Interviewer: The target is a bacterial helix-turn-helix transcriptional regulator: MTCSKLCPIEETVKLIGHKWKVLILRNLHDNGTQRFSELENGINGISQKMLTQQLRQMEADGLIIRKVYPEVPPKVEYSLSELGRSLKPVLDSMNIWGENYIKANKHLYKD

The starting nanobody, numbered sequentially along its chain, is: DVQLVESGGGLVQPGGSLRLSCAASESFSDYAFSAWYRQGPGEQRELVAVIFEDGIILYADSVKGRFTISRDNAKNMVYLLMSNLRPEDTAVYYCNRDNRKPWGQGTQVTVSS

Folding the sequences together gives this model.
């Protein structure tokens, strides 16, 4: 399929085409609203700097909502926006394909 | 790595004043809030003051009217002006943003009785 002017898959990749963004979205789909430390602990290998940058970018792109509770002590929570929730079929399809790939290529996953 | 360096602590008499400073290696503008906490001997760390990204400020009841939190975004600094200090204000004071690790070493404030 050729994209001449507007390329739908390219627009999708611009929004979620980084492994950390996909993993953040998956975590929020699976666990609902999360604090920063919960996201950090749930995504193996991500640094605080990278998680901060990804979350701010995803907030700016309208994929997640950062909710600040001005209380004593204060809280910050992250959740999916309506747009972020609409990505579930995409994430599910990626997961299904990945499961089949892993099963067909068990020799690449020796331990 | 993000580094937080607290300074400005010391020994003061009751009723005295101190100004604490917090320097960070990263911009505070990336965070929802900046805060000062304190931990007295044998006590848990407690919030003292918080300044949010939108400029809202909250204080613990024990310090209202005596302490003032402020920030200087150009210098990437957060401050705590402590006035009318009392012996119960004796603690190690820590700055933080969004309650994230790591915590700094803190700065000791001792109010002699």
């Amino acid at each position: 399929m050729t994209c001449s002017k507007l390329c739908p898959i390219e627009e999708t990749v611009k929004l979620i085409g980084h492994k950390w963004k996909v993993l953040i979205l998956r975590n929020l789909h699976d666990n609902g609203t999360q604090r920063f430390s919960e996201l950090e602990n749930g995504i193996n290998g991500i640094s605080q700097k990278m998680l901060t940058q990804q979350l701010r970018q995803m907030e700016a792109d309208g994929l997640i909502i950062r909710k600040v509770y001005p209380e004593v002590p204060p809280k910050v929570e992250y959740s999916l926006s309506e747009l972020g929730r609409s990505l579930k079929p995409v994430l599910d399809s990626m997961n299904i394909w990945g499961e089949n790939y892993i099963k067909a290529n068990k020799h690449l996953y020796k331990d | 790595d993000v580094q937080l360096v607290e300074s400005g602590g010391g020994l003061v008499q009751p009723g005295g004043s101190l100004r604490l400073s917090c320097a960070a290696s990263e911009s505070f503008s990336d965070y929802a809030f900046s805060a000062w906490y304190r931990q007295g001997p044998g006590e848990q760390r407690e919030l003292v003051a918080v300044i949010f990204e939108d400029g809202i400020i909250l204080y613990a009841d024990s310090v209202k009217g005596r302490f003032t939190i402020s920030r200087d975004n150009a210098k990437n600094m957060v401050y705590l002006l402590m006035s009318n200090l009392r012996p119960e204000d004796t603690a190690v004071y820590y700055c933080n943003r969004d309650n994230r690790k790591p915590w700094g070493q803190g700065t000791q404030v001792t109010v002699s009785s």

Designer: All the structures and binding effects here are computed, not measured.

Interviewer: The first mutant has leucine in place of Asp30 and tyrosine in place of Phe33, both in CDR1. Asp30 grazes the target's Thr52 and Arg56, while Phe33 rests on its Pro74 and Val76. True or false: this outperforms the starting design.

Designer: True, predicted binding improves, and both mutations carry forward. Tyr33 keeps the same partners, while Leu30 also brushes target Arg66. Binder Ala32 and Ile56 gain packing, though hydrogen bonds from Asn99 and Lys101 disappear. Extra nonpolar contact may help, but neither mutation can be credited alone.

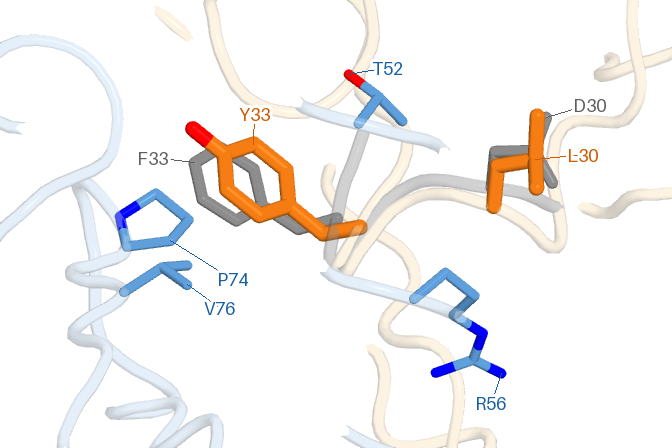
Leucine in place of Asp30 and tyrosine in place of Phe33, with old side chains gray, new ones orange, and target Thr52, Arg56, Pro74 and Val76 blue. The close-ups each come from a single predicted structure, whose polar contacts are dashed; the text goes by what most predictions agree on, which may be fewer bonds.

Interviewer: Estimate the effect of isoleucine in place of Tyr31, which lies against target Thr52, with tryptophan in place of Tyr33.

Designer: It likely impairs binding severely. No reliable pose emerges. Tryptophan may be too bulky against target Pro74 and Val76, or the ring at 31 may be needed.

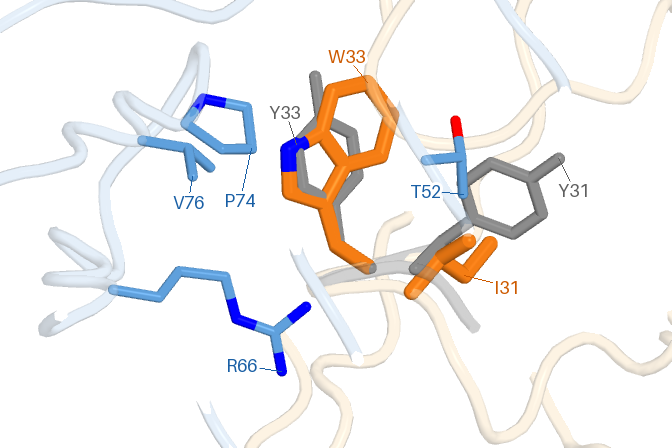
Isoleucine at 31 and tryptophan at 33, overlaid on the earlier pose, with target Thr52, Pro74 and Val76.

Interviewer: Take alanine in place of Tyr33 and glutamine in place of Glu53, a CDR2 residue salt-bridged to target Arg56 and Arg66. Does that leave binding intact?

Designer: No, predicted binding falls sharply, and the nanobody cannot be placed with confidence. Alanine removes a ring and glutamine a charge, so either loss could be responsible.

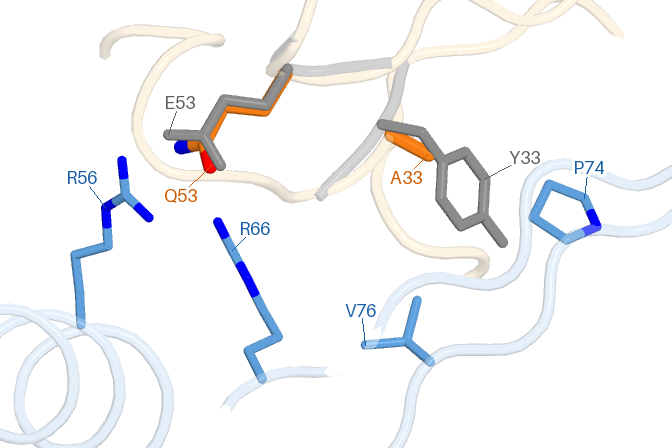
Alanine at 33 and glutamine at 53, overlaid on the earlier pose, with target Arg56, Arg66, Pro74 and Val76.

Interviewer: Ala32 nestles against the target's strand residues Arg66, Val68 and Val76. Does arginine in place of Ala32, with valine in place of Tyr33, strengthen or weaken the complex?

Designer: It is predicted to weaken it greatly, again with no dependable pose. Arginine could crowd that spot and repel target Arg66, while valine may not cover what the ring does.

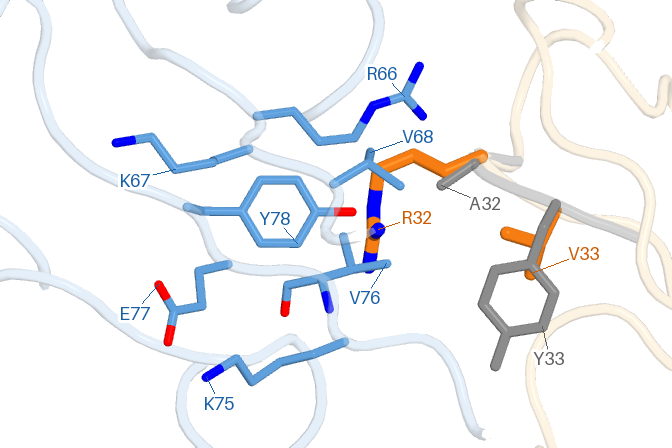
Arginine at 32 and valine at 33, overlaid on the earlier pose, with target Arg66, Val68 and Val76.

Interviewer: Now asparagine in place of Ala32, with isoleucine in place of Ser29, which skims target Arg56. True or false: this beats the best design so far.

Designer: False, it is expected to underperform. Asn32 hydrogen-bonds to target Arg66 and stays against Val76 but loses Val68, and Ile29 finds no lasting partner. Position 32 may suit something small and nonpolar, though Ile29 could share the blame.

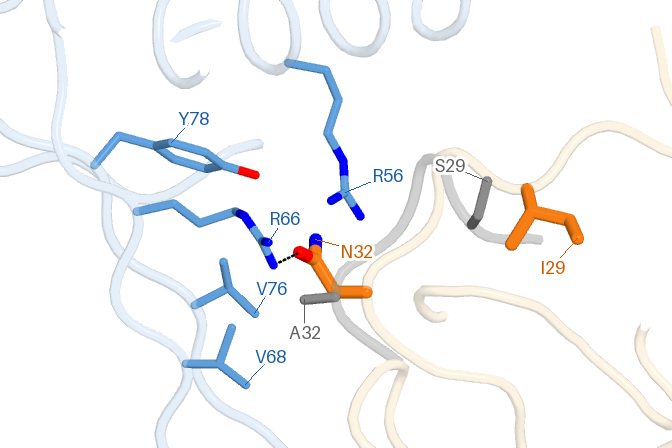
Isoleucine at 29 and asparagine at 32, with target Arg56, Arg66, Val68 and Val76.

Interviewer: In CDR3, Arg100 leans on target Phe36 and hydrogen-bonds to Thr52 and Tyr78. Glu26, in CDR1, has no stable contact. What is your estimate for tryptophan in place of both?

Designer: It likely impairs binding badly. Trp26 finds no partner, and Trp100 trades the arginine's contacts for packing on target Gln48. The rigid ring may not fit where the flexible chain does.

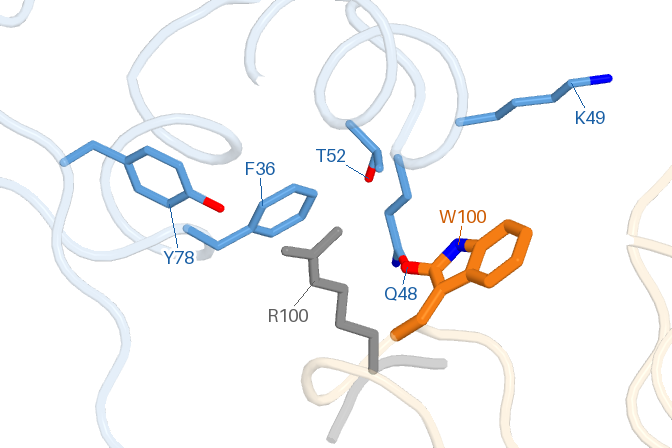
Tryptophan at 100, with target Phe36, Gln48, Thr52 and Tyr78.

Interviewer: Does tryptophan in place of Arg100, on its own, leave binding intact?

Designer: No, predicted binding drops, though less steeply. Trp100 keeps only a backbone hydrogen bond with target Gln48, leaving binder Asn99 to meet Phe36. So this mutation is costly by itself, and Trp26 probably adds to the damage.

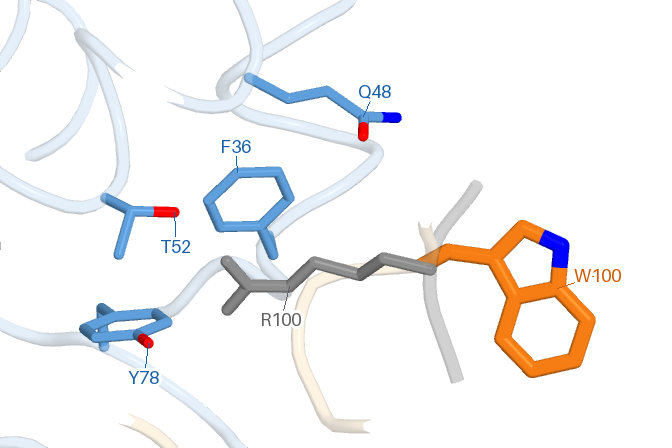
Tryptophan alone at 100, with target Phe36, Gln48, Thr52 and Tyr78.

Interviewer: Nearby, Lys101 only brushes target Gln48. Does aspartate in place of Lys101 strengthen or weaken the complex?

Designer: Neither, by prediction, and it is not kept. Asp101 makes no persistent contact, but the lysine seems to contribute little in this design.

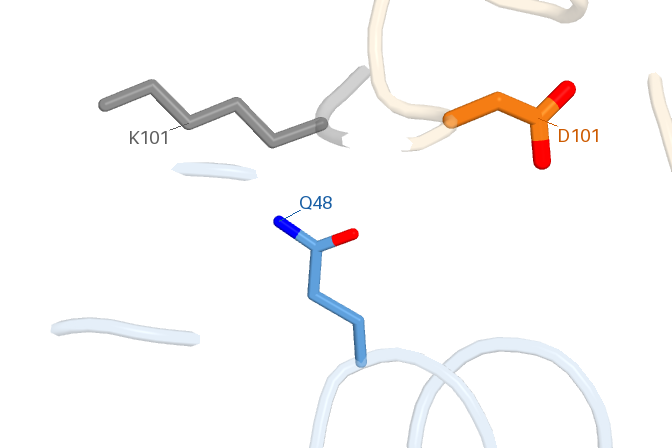
Aspartate at 101, with target Gln48.

Interviewer: Consider leucine in place of Arg100, the residue touching target Phe36, Thr52 and Tyr78. True or false: it outperforms the best design so far.

Designer: True, it is predicted to bind better, and it carries forward. Leu100 gives up the hydrogen bonds but packs against target Phe36 and Gln48. Binder Leu30 and Lys101 gain backbone hydrogen bonds with target Arg56 and Gln48, respectively. A medium nonpolar chain probably fits against Phe36 where tryptophan cannot.

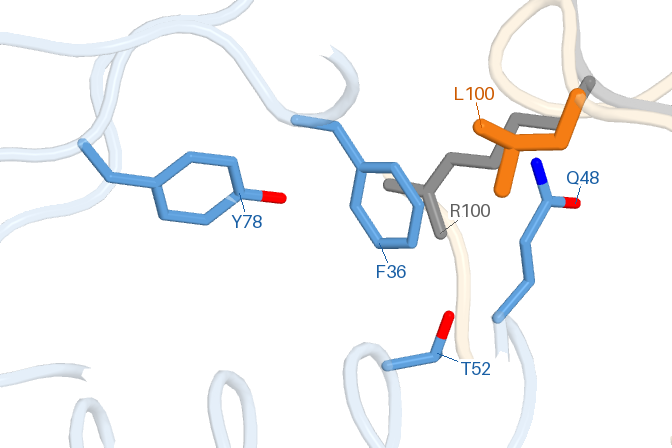
Leucine at 100, with target Phe36, Gln48, Thr52 and Tyr78.

Interviewer: Leu58, in CDR2, covers the target's loop at Pro70, Glu71 and Val72. Ser34, in CDR1, has no regular contact. Estimate alanine in place of Leu58 with valine in place of Ser34.

Designer: It likely impairs binding. Neither new residue holds a target contact, and binder Ala32 slips off target Val68. Alanine is probably too short to reach the loop.

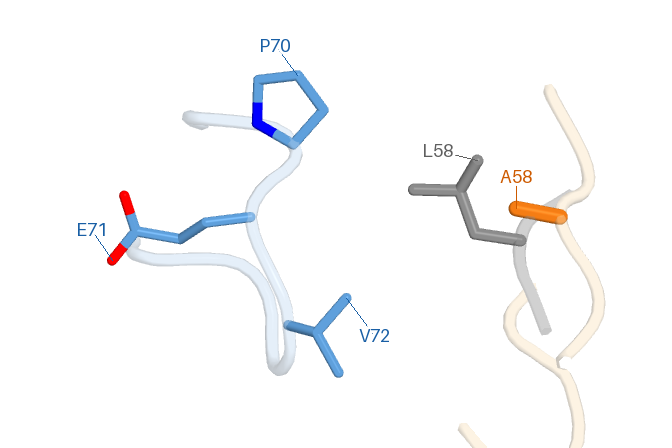
Alanine at 58, with target Pro70, Glu71 and Val72.

Interviewer: With Leu100 present, Lys101 has that backbone hydrogen bond with target Gln48. Does aspartate in place of Lys101 leave binding intact here?

Designer: No, the predicted loss is large. The bond vanishes, as does binder Tyr31's packing on target Thr52. Aspartate has the same backbone, so its side chain presumably shifts the loop. A mutation that is harmless in one design can be costly once its neighbor changes.

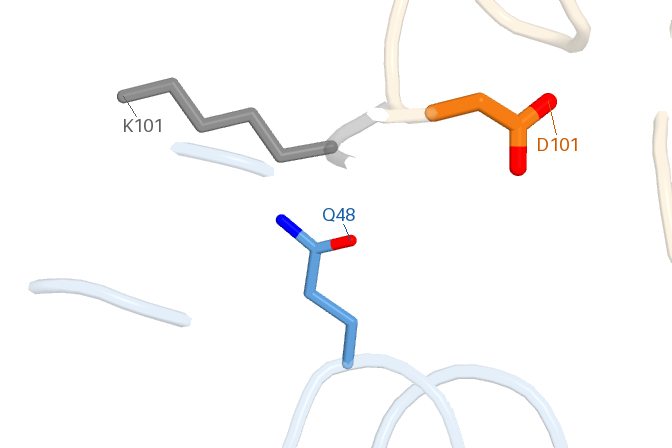
Aspartate at 101 in the Leu100 design, with target Gln48.

Interviewer: Does alanine in place of Leu58, by itself, strengthen or weaken the complex?

Designer: It weakens the modelled complex. Of the leucine's loop contacts, only a glancing touch on target Val72 remains. This supports the need for a longer side chain there.

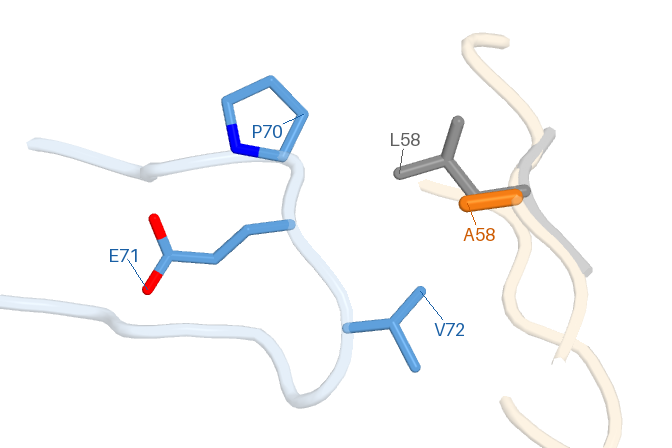
Alanine alone at 58, with target Pro70, Glu71 and Val72.

Interviewer: Asp98, in CDR3, has no consistent target contact. True or false: glutamate in place of Asp98, with aspartate in place of Lys101, beats the best design so far.

Designer: False, predicted binding is weaker. The longer Glu98 just reaches target Arg66, Val76 and Tyr78, while Asp101 again loses Gln48. The drop is smaller than with Asp101 alone, so glutamate may partly compensate.

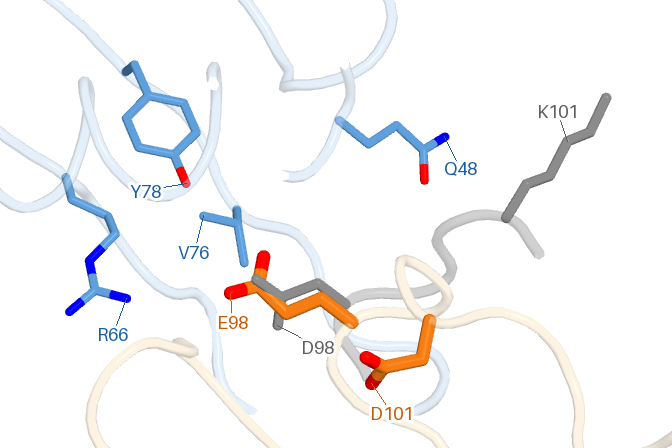
Glutamate at 98 and aspartate at 101, with target Gln48, Arg66, Val76 and Tyr78.

Interviewer: Estimate valine in place of Ser34 with glutamate in place of Asp98, where neither old residue holds on to the target.

Designer: It likely improves binding greatly, and both carry forward. Val34 makes no steady contact and Glu98 only grazes target Val76 and Tyr78, so their own contacts don't explain it. Elsewhere, binder Arg97 gains a hydrogen bond to target Thr52, Leu30 packs on that threonine, and Ala32 meets target Arg66, while some other contacts fade. The pair may reposition the loops, but their shares can't be separated.

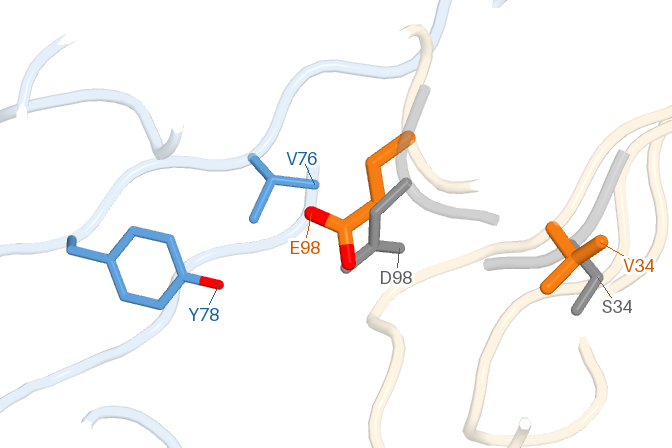
Valine at 34 and glutamate at 98, with target Val76 and Tyr78.

Interviewer: Leu100 now rests on target Phe36, and Glu98 skims Val76 and Tyr78. Does histidine in place of Leu100, with phenylalanine in place of Glu98, leave binding intact?

Designer: No, predicted binding is far poorer, with no trustworthy pose. The rings may crowd CDR3, and histidine is more polar than leucine, but either mutation could be the cause.

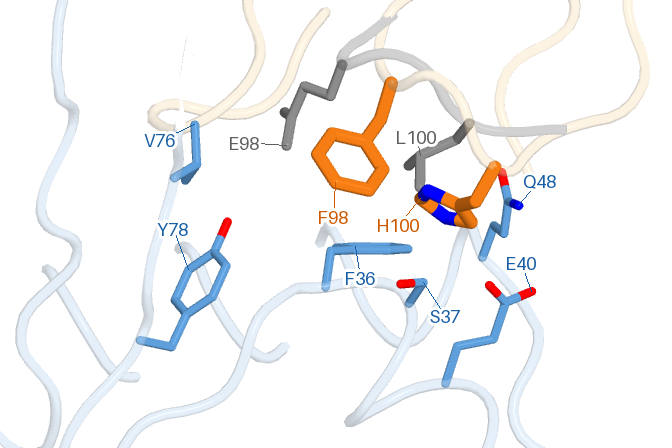
Phenylalanine at 98 and histidine at 100, overlaid on the earlier pose, with target Phe36, Gln48, Val76 and Tyr78.

Interviewer: Arg97, in CDR3, lies against target Phe36 and hydrogen-bonds to Thr52. Does isoleucine in place of Arg97 strengthen or weaken the complex?

Designer: It is expected to weaken it drastically. Ile97 holds neither partner, and binder Leu30 and Ala32 lose packing too. Isoleucine lacks both arginine's reach and its hydrogen-bonding tip, which probably explains it.

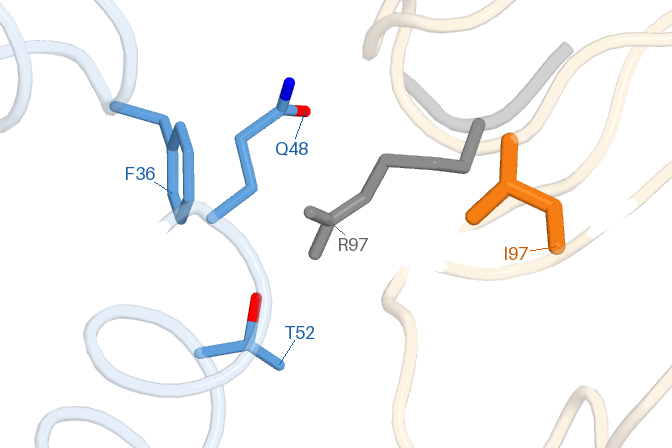
Isoleucine at 97, with target Phe36, Gln48 and Thr52.

Interviewer: True or false: asparagine in place of that same Arg97 outperforms the best design so far.

Designer: False, it is predicted to fall far short. Asn97 has no lasting target contact, and binder Leu100 leaves target Phe36. A new salt bridge from binder Glu26 to target Lys49 doesn't make up for it. Polarity alone seems insufficient without arginine's length or charge.

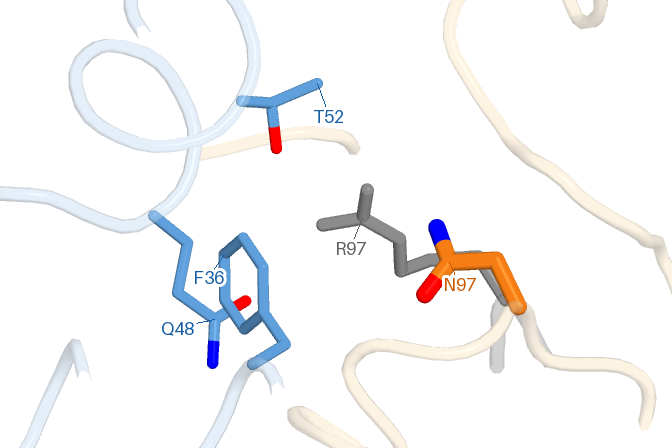
Asparagine at 97, with target Phe36, Gln48 and Thr52.

Interviewer: Which design is best overall?

Designer: The one carrying Leu30, Tyr33, Val34, Glu98 and Leu100. It is predicted to bind far better than the start, with a confidently modelled interface: DVQLVESGGGLVQPGGSLRLSCAASESFSLYAYVAWYRQGPGEQRELVAVIFEDGIILYADSVKGRFTISRDNAKNMVYLLMSNLRPEDTAVYYCNRENLKPWGQGTQVTVSS

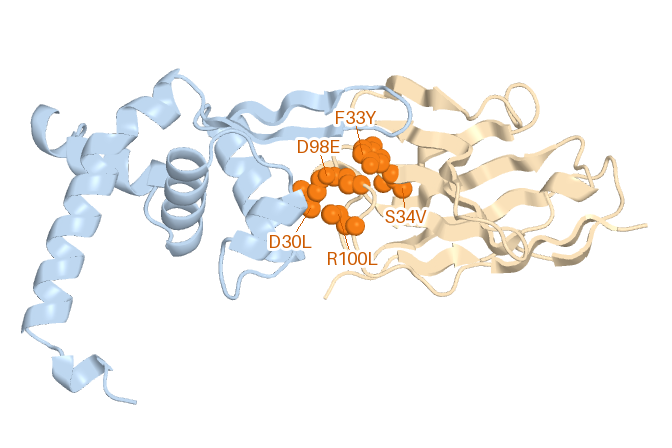
The final complex, with the target pale blue, the binder pale orange and the side chains that differ from the start as orange spheres.

Interviewer: What does this target want from a binder?

Designer: On the target's helices, the predictions favor a long, hydrogen-bonding arginine at binder position 97 to meet Phe36 and Thr52, with a medium nonpolar leucine at 100 also against Phe36. Binder Leu30 and Tyr31 cover Thr52, and Lys101 keeps a backbone bond with target Gln48.

Along the target's strands and loop, they favor nonpolar cover: binder Leu58 over Pro70 to Val72, supported by Phe52 and Ile56, a small residue at 32, and a tyrosine-sized ring at 33 against Pro74 and Val76. Binder Glu53 supplies negative charge for target Arg56 and Arg66. The evidence for 31, 32, 33 and 53 comes only from paired mutations. Val34 and Glu98 are favored together, despite their scant contact.

The predictions argue against shortening Arg97 or Leu58, putting tryptophan at 100, and placing aspartate at 101 beside Leu100.